A nanobody against a CopG family regulator, one mutant at a time

The starting design is a nanobody, a single antibody domain of 113 residues, modelled against a CopG family transcriptional regulator from unclassified Methanomassiliicoccales. Proteins of this family typically bind DNA. The structures and the changes in binding described here are all computed; none has been measured. Each mutant is made from the best design so far and compared with it. Residues are numbered straight along each chain shown, not by an antibody scheme.

The target sequence: MTDVTIRGIDDEVYSKFAAEAKKNGKSIGELTTEVMRAFVDRDAPRSYKIQNIDTITVSKSDLDSMDGMVSFANIDELEFMSDVDWQTFKEKVESITNIDKVVIPPSLSKLQVLSRSKNIDAVVQRK

The starting nanobody: QVQLQESGGGLVQPGGSLRLSCAASGTISGLGMMGWYRQAPGKERELVASITRRGYTNYAESVEGRFTISRDNVKNTLYLQMNSLKPEDTAMYYCRDSKTGSWGQGTQVTVSS

The nanobody sits on a polar, acidic patch built mostly from target loops: N52, I53 and D54, then N74, I75 and D76, then N98, I99 and D100, then N119, I120 and D121, with Q51 on a neighbouring strand. Its CDR2 does most of the work. There, S50 hydrogen-bonds to the target's N52, T52 to D100, and N58 to Q51. R53 and R54 reach the acids, with R54 forming a salt bridge to D121, while the ring of Y56 lies against N98, I99 and N119. The backbones of R53, R54 and T57 add hydrogen bonds. From CDR1, M33 covers N52, I53, N74 and I75, and its backbone bonds to D54 and D76. K99 in CDR3 rests on D54, and the framework residue L47 touches N52.

What happens when three CDR2 residues change together, S50->R + R53->K + Y56->L? The mutant is predicted to be strongly deleterious, so the starting design stays the best so far. S50 gave a hydrogen bond to the target's N52, R53 lay against D76, and Y56 covered N98, I99 and N119. With all three mutations the model no longer finds a clear placement for the binder. Leucine lacks tyrosine's aromatic ring, which may matter, but the mutant cannot say which mutation does the harm.

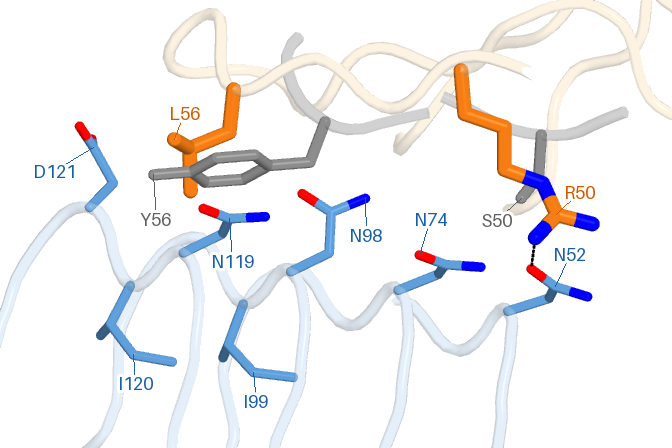
S50->R and Y56->L in close-up, old side chains gray, new ones orange and target residues blue, including N52, N98, I99 and N119. The close-ups each come from a single predicted structure, whose polar contacts are dashed; the text goes by what most predictions agree on, which may be fewer bonds.

And S50->R alone? It too is predicted to be strongly deleterious, and it is not kept. Serine is small and hydrogen-bonds to the target's N52; with arginine there, the modelled binding arrangement is lost. The likely reason is size: a long side chain replaces a very short one at a close contact. This single mutation is enough to spoil the starting design in the prediction.

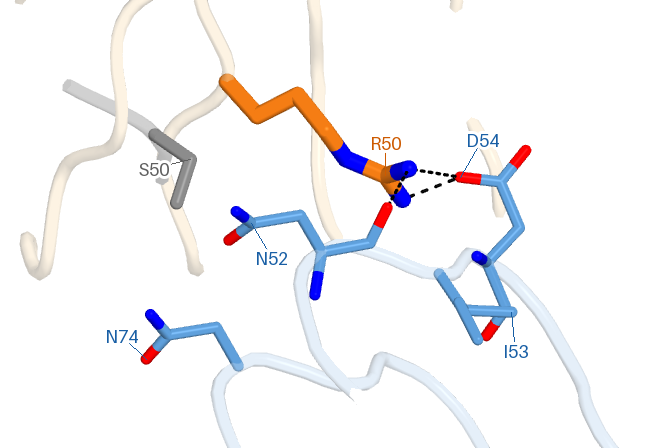
S50->R in close-up, with the target's N52, I53, D54 and N74.

Can the edges of the site take more charge, with S29->D + M33->R in CDR1 and S98->E in CDR3? This mutant is predicted to be strongly deleterious, and the best design so far is unchanged. S29 has no lasting contact with the target, M33 covers N52, I53, N74 and I75, and S98 only grazes N52 and D54. The mutant has no reliable modelled pose. One plausible cause is that glutamate at 98 brings a negative charge near the target's acidic D54, though the three mutations are not separated.

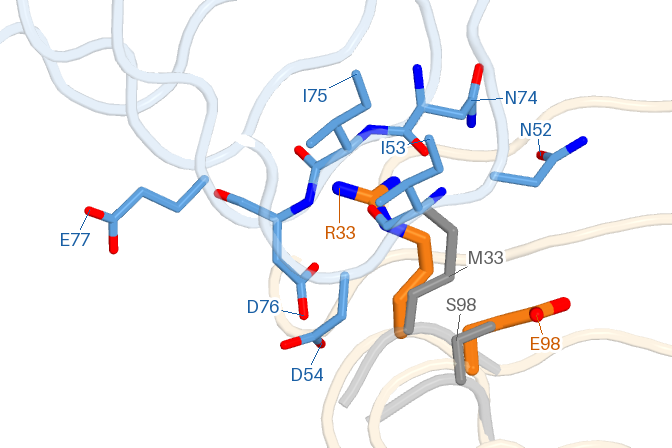
M33->R and S98->E laid onto the earlier design's pose, near the target's N52, D54, N74 and D76.

What if the arginine facing two acids becomes an aromatic residue, R54->Y? The prediction is strongly deleterious, and R54 remains. That arginine lies against the target's D100 and D121 and forms a salt bridge with D121; the tyrosine mutant has no clear pose. A bulky aromatic ring may simply suit this acidic spot poorly. The swap changes charge and shape at once, so it does not show that the positive charge itself is required.

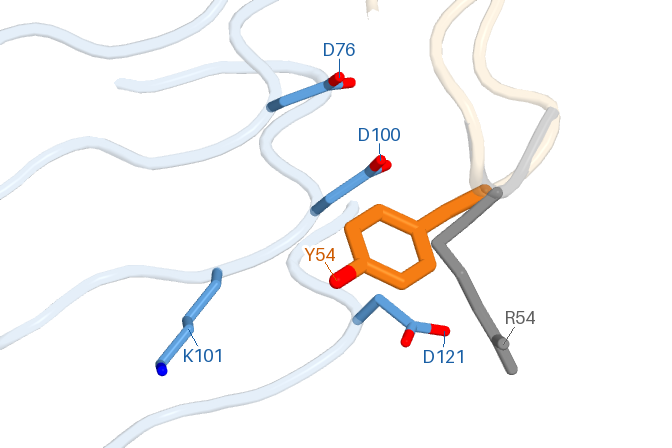
R54->Y laid onto the earlier design's pose, near the target's D76, D100, K101 and D121.

Would a positive charge help a little further back in CDR2, where T52 already meets an acid? T52->R is predicted to be strongly deleterious, so threonine stays. T52 touches the target's N74 and D100 and hydrogen-bonds to D100. Arginine could in principle attract D100, yet the model loses the binding arrangement. Size is the likelier explanation, since arginine is far larger than threonine.

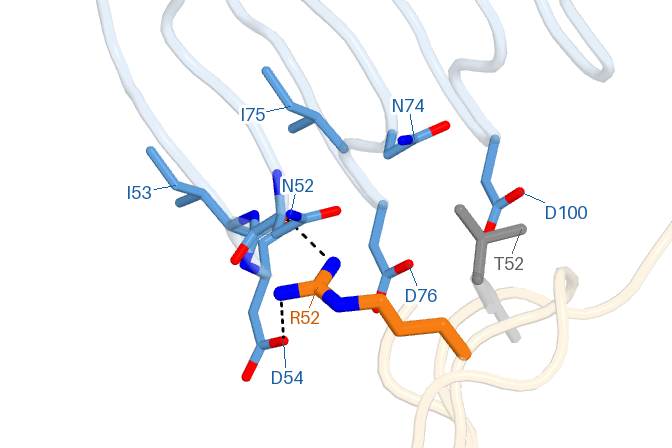
T52->R in close-up, with the target's N52, N74, D76 and D100 among the residues drawn.

How does the site respond to M33->F + Y56->H + N58->L? This mutant is predicted to be strongly deleterious and is set aside. M33 covers N52, I53, N74 and I75 on the target, Y56 lies on N98, I99 and N119, and N58 hydrogen-bonds to Q51 while touching N74. None of these contacts can be relied on in the new model. Leucine's side chain cannot replace asparagine's hydrogen bond, which may contribute, but the blame remains shared.

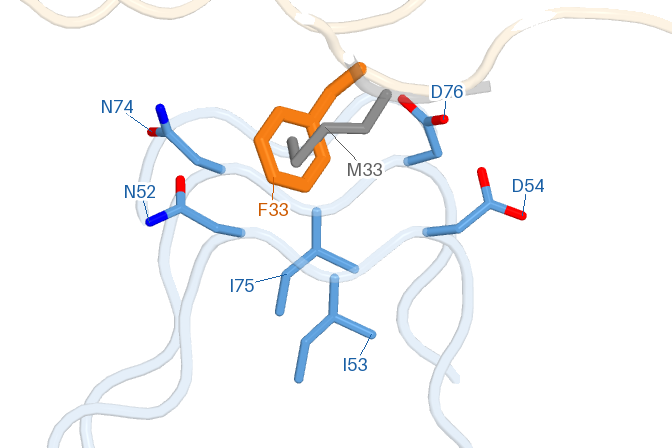
M33->F in close-up, with the target's N52, I53, N74 and I75 among the residues drawn.

Does it matter which positively charged residue sits in CDR3, as in K99->R? The mutant is predicted to be neutral, and lysine is kept. K99 rests on the target's D54; arginine only skims it. Both side chains carry a positive charge, which suits an acidic neighbor, and that likeness may be why the contact can thin without a clear change in predicted binding.

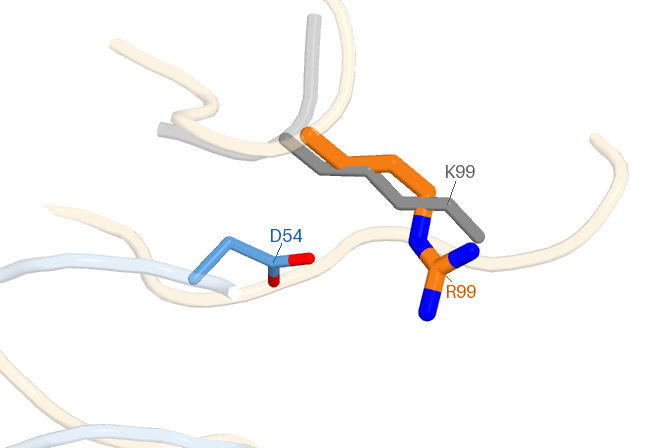
K99->R in close-up, beside the target's D54.

What if R54 becomes short and uncharged instead, R54->N? This mutant is predicted to be strongly beneficial and becomes the best design so far. The salt bridge to the target's D121 gives way to a hydrogen bond, while the backbone bond to D100 and the contact with D100 remain. Y56 gains a hydrogen bond to D121. There are small costs: T52 no longer lies against D100, though its hydrogen bond there persists, and R53 loses its packing against D76. Asparagine is compact and polar, so it can perhaps serve D121 while leaving room for Y56 to do the same.

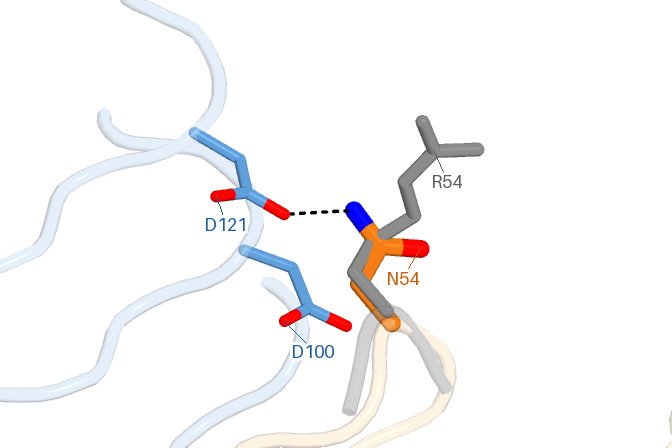
R54->N in close-up, beside the target's D100 and D121.

With N54 in place, what does a negative charge in CDR1 do, S29->D? It is predicted to be neutral, and S29 stays for now. Neither the serine nor the aspartate has a lasting contact with the target, which fits the absence of a clear effect.

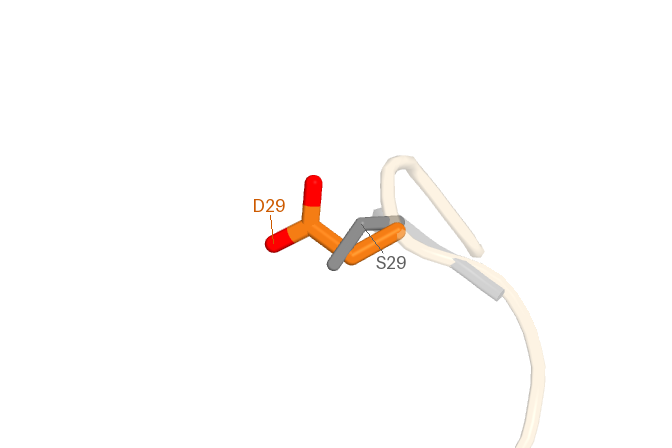
S29->D in close-up, where no target residue is close enough to be drawn.

Can smaller polar side chains carry the site, S50->N + Y56->N + K99->Q? The mutant is predicted to be strongly deleterious, and none of the three is carried forward. In the best design so far, Y56 touches the target's N98, I99, N119 and D121, and hydrogen-bonds to D121 and to the backbone of N119. S50 bonds to N52, and K99 rests on D54. The model keeps no dependable pose. Losing the broad aromatic ring at 56 is a reasonable suspect, but not an isolated one.

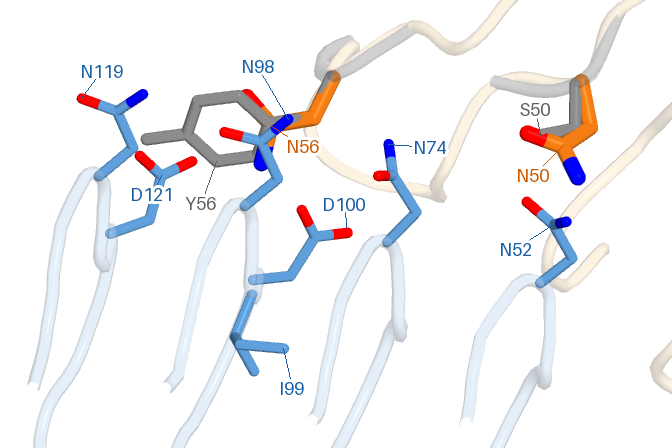
S50->N and Y56->N laid onto the earlier design's pose, near the target's N52, N98, N119 and D121.

And if Y56 is left alone while S50->N joins S98->G + K99->A? Again the prediction is strongly deleterious, and the best design so far holds. S50 hydrogen-bonds to the target's N52, S98 makes slight contact with N52 and D54, and K99 lies on D54. The modelled pose is lost. Alanine removes the positive charge beside D54, which may hurt, but S50->N or S98->G could be responsible too.

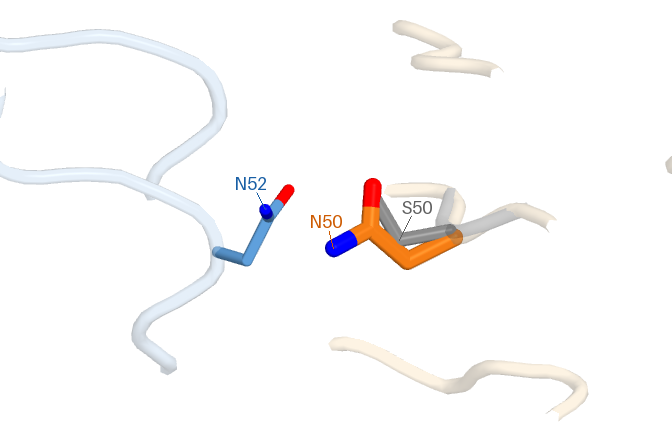
S50->N laid onto the earlier design's pose, beside the target's N52.

What does reversing a charge do, in R53->E + N54->G + S98->N? This mutant is predicted to be strongly deleterious and is dropped. The backbone of R53 bonds to the target's D76 and D100, N54 bonds to D121 and touches D100, and S98 sits at the margin near N52 and D54. No clear pose survives. Glutamate would put a negative charge among acids, where repulsion is expected, although N54->G also removes a useful side chain.

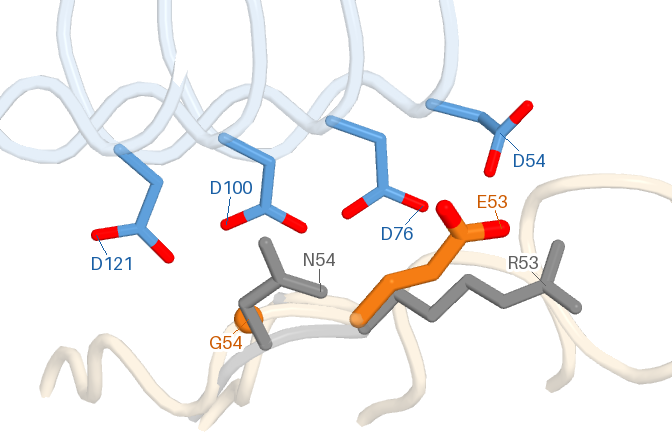
R53->E and N54->G laid onto the earlier design's pose, near the target's D54, D76, D100 and D121.

Could CDR2 become greasier and bulkier, with T52->F + Y56->V + T57->Y? The mutant is predicted to be strongly deleterious, so CDR2 stays as it was. T52 touches the target's N74 and hydrogen-bonds to D100, Y56 spans N98, I99, N119 and D121, and the backbone of T57 bonds to N74. The model cannot place the mutant with confidence. Phenylalanine is much larger than threonine and cannot hydrogen-bond through its side chain, a likely but unproven part of the trouble.

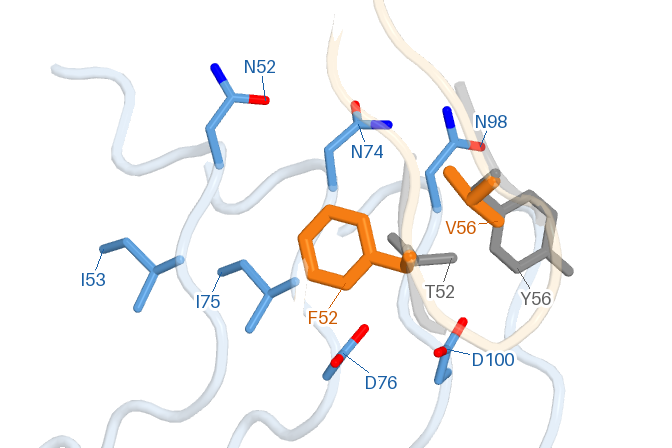
T52->F and Y56->V laid onto the earlier design's pose, near the target's N52, N74, N98 and D100.

What about the far end of CDR2, T57->L + N58->V, together with S98->H in CDR3? It is predicted to be strongly deleterious, and nothing is carried forward. The backbone of T57 bonds to the target's N74, N58 bonds to Q51 and touches N74, and S98 has only a light contact with N52 and D54. The earlier arrangement is not recovered. Valine has no polar group to replace the asparagine's bond to Q51, one possible cause among three mutations.

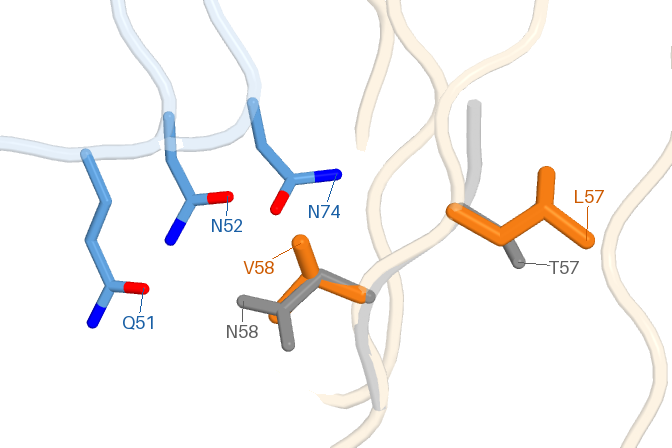
T57->L and N58->V laid onto the earlier design's pose, near the target's Q51, N52 and N74.

Does a large side chain fare differently at 52 if it keeps a hydroxyl, T52->Y? This single mutation is predicted to be strongly deleterious, and T52 stays. Threonine touches the target's N74 and bonds to D100; the tyrosine mutant has no well-defined pose. Since tyrosine also has a hydroxyl, its much greater size is the simpler explanation.

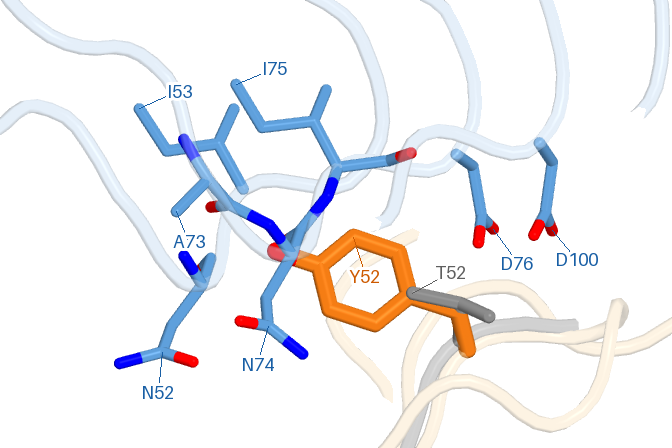
T52->Y laid onto the earlier design's pose, near the target's N52, N74, D76 and D100.

Does S50->R behave differently now that residue 54 has changed, when it comes with N54->S + T57->I? The mutant is predicted to be strongly deleterious, leaving the best design so far in place. S50 bonds to the target's N52, N54 to D121, and the backbone of T57 to N74, and the model no longer supports this arrangement. The bulk of arginine at 50 is a fair suspect, because that mutation alone spoiled the starting design. The parts played by N54->S and T57->I remain unknown.

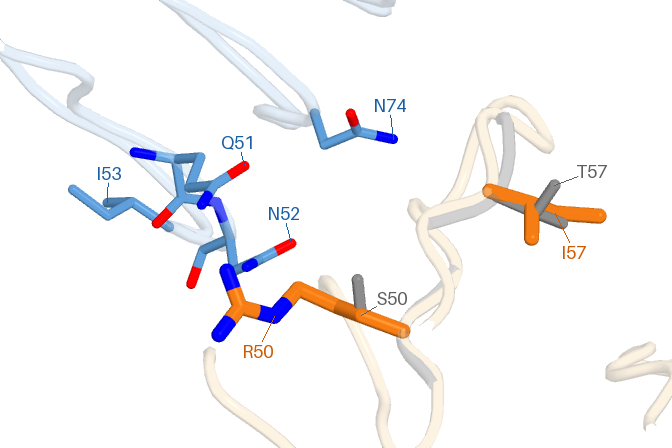
S50->R and T57->I laid onto the earlier design's pose, near the target's Q51, N52, I53 and N74.

What if S29->D returns, now with M33->L in CDR1 and G101->D in CDR3? This mutant is predicted to be beneficial, a plain gain, and it becomes the best design so far. L33 still touches the target's N52 and keeps its backbone bonds to D54 and D76, but it gives up M33's contacts with I53 and N74. Residues 29 and 101 have no lasting target contact before or after. Elsewhere, R53 gains a salt bridge with D76, a favorable pairing of opposite charges. Why these mutations would bring that about is not clear from the contacts. S29->D alone was neutral, so the gain may come from M33->L, G101->D or the combination.

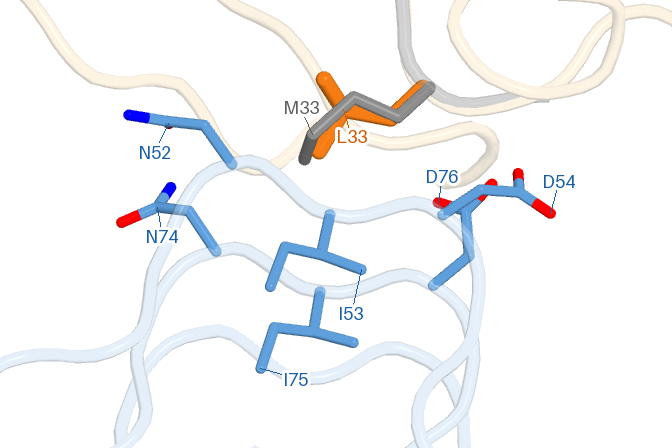
M33->L in close-up, with the target's N52, I53, N74 and D76 among the residues drawn.

Can methionine return at 33 if T52 and N54 also change, as in L33->M + T52->N + N54->A? This one is predicted to be strongly deleterious, and L33 stays. L33 touches the target's N52, T52 bonds to D100, and N54 bonds to D121 while touching D100 and D121. The mutant has no trustworthy pose. Alanine cannot make the side-chain bond to D121, which may matter. Methionine is a weaker suspect, since earlier designs held their pose with it.

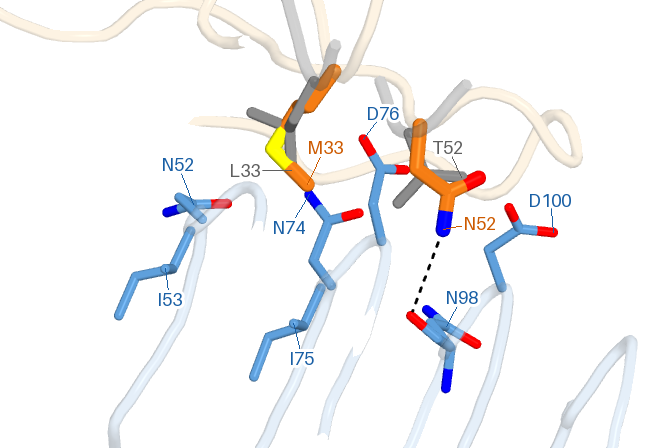
L33->M and T52->N in close-up, with the target's N52, N74, N98 and D100 among the residues drawn.

And how does the site take L33->D + Y56->K + N58->Y? The mutant is predicted to be strongly deleterious, and the best design so far is unchanged. L33 lies on the target's N52, Y56 holds N98, I99, N119 and D121, and N58 bonds to Q51 and N52. The model loses its hold on the complex. Aspartate at 33 would put a negative charge near D54 and D76, where repulsion is plausible, but the three mutations cannot be told apart.

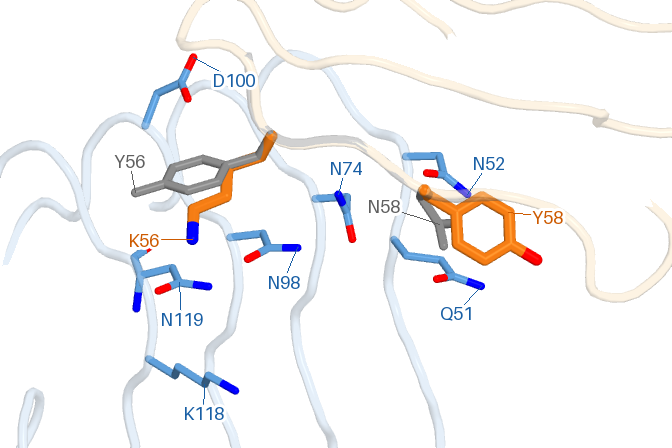
Y56->K and N58->Y laid onto the earlier design's pose, near the target's Q51, N52, N98 and N119.

The best design overall is therefore the one carrying S29->D, M33->L, R54->N and G101->D. It is predicted to bind far better than the start, though its modelled interface earns only moderate confidence.

The final nanobody: QVQLQESGGGLVQPGGSLRLSCAASGTIDGLGLMGWYRQAPGKERELVASITRNGYTNYAESVEGRFTISRDNVKNTLYLQMNSLKPEDTAMYYCRDSKTDSWGQGTQVTVSS

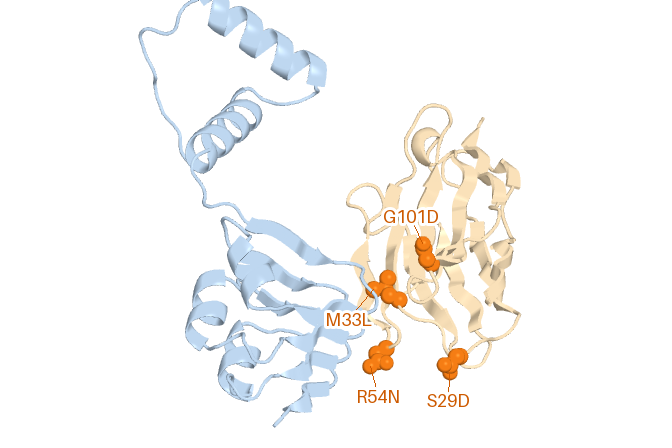
The whole final complex, target pale blue and binder pale orange, with the side chains that differ from the start as orange spheres.

What does this target want from a binder? The predictions favor a compact, polar CDR2 set against its asparagines and acids. Positions 50 and 52 carry small side chains that hydrogen-bond to the target's N52 and D100. Arginine fails alone at both, as does tyrosine at 52, so bulk there is best avoided. At 54, asparagine is favored over arginine, and tyrosine fails alone: a short side chain that can hydrogen-bond to D121 does better than a long charged one.

Other preferences are less certain, because the mutations came in groups. Y56 offers both a ring and a hydroxyl to the region around N98, N119 and D121, and every mutant that replaced it did badly. The same is true of N58, which bonds to Q51 and N52, and of T57, whose contact comes from its backbone. R53 suits the acids D54 and D76, and acidic replacements near them look risky. Position 33 accepts methionine or leucine, while arginine, phenylalanine and aspartate appeared only in failed groups. At 99, lysine and arginine are predicted to be about equal beside D54. Position 29 tolerates aspartate without clear benefit, and the value of aspartate at 101 has yet to be isolated.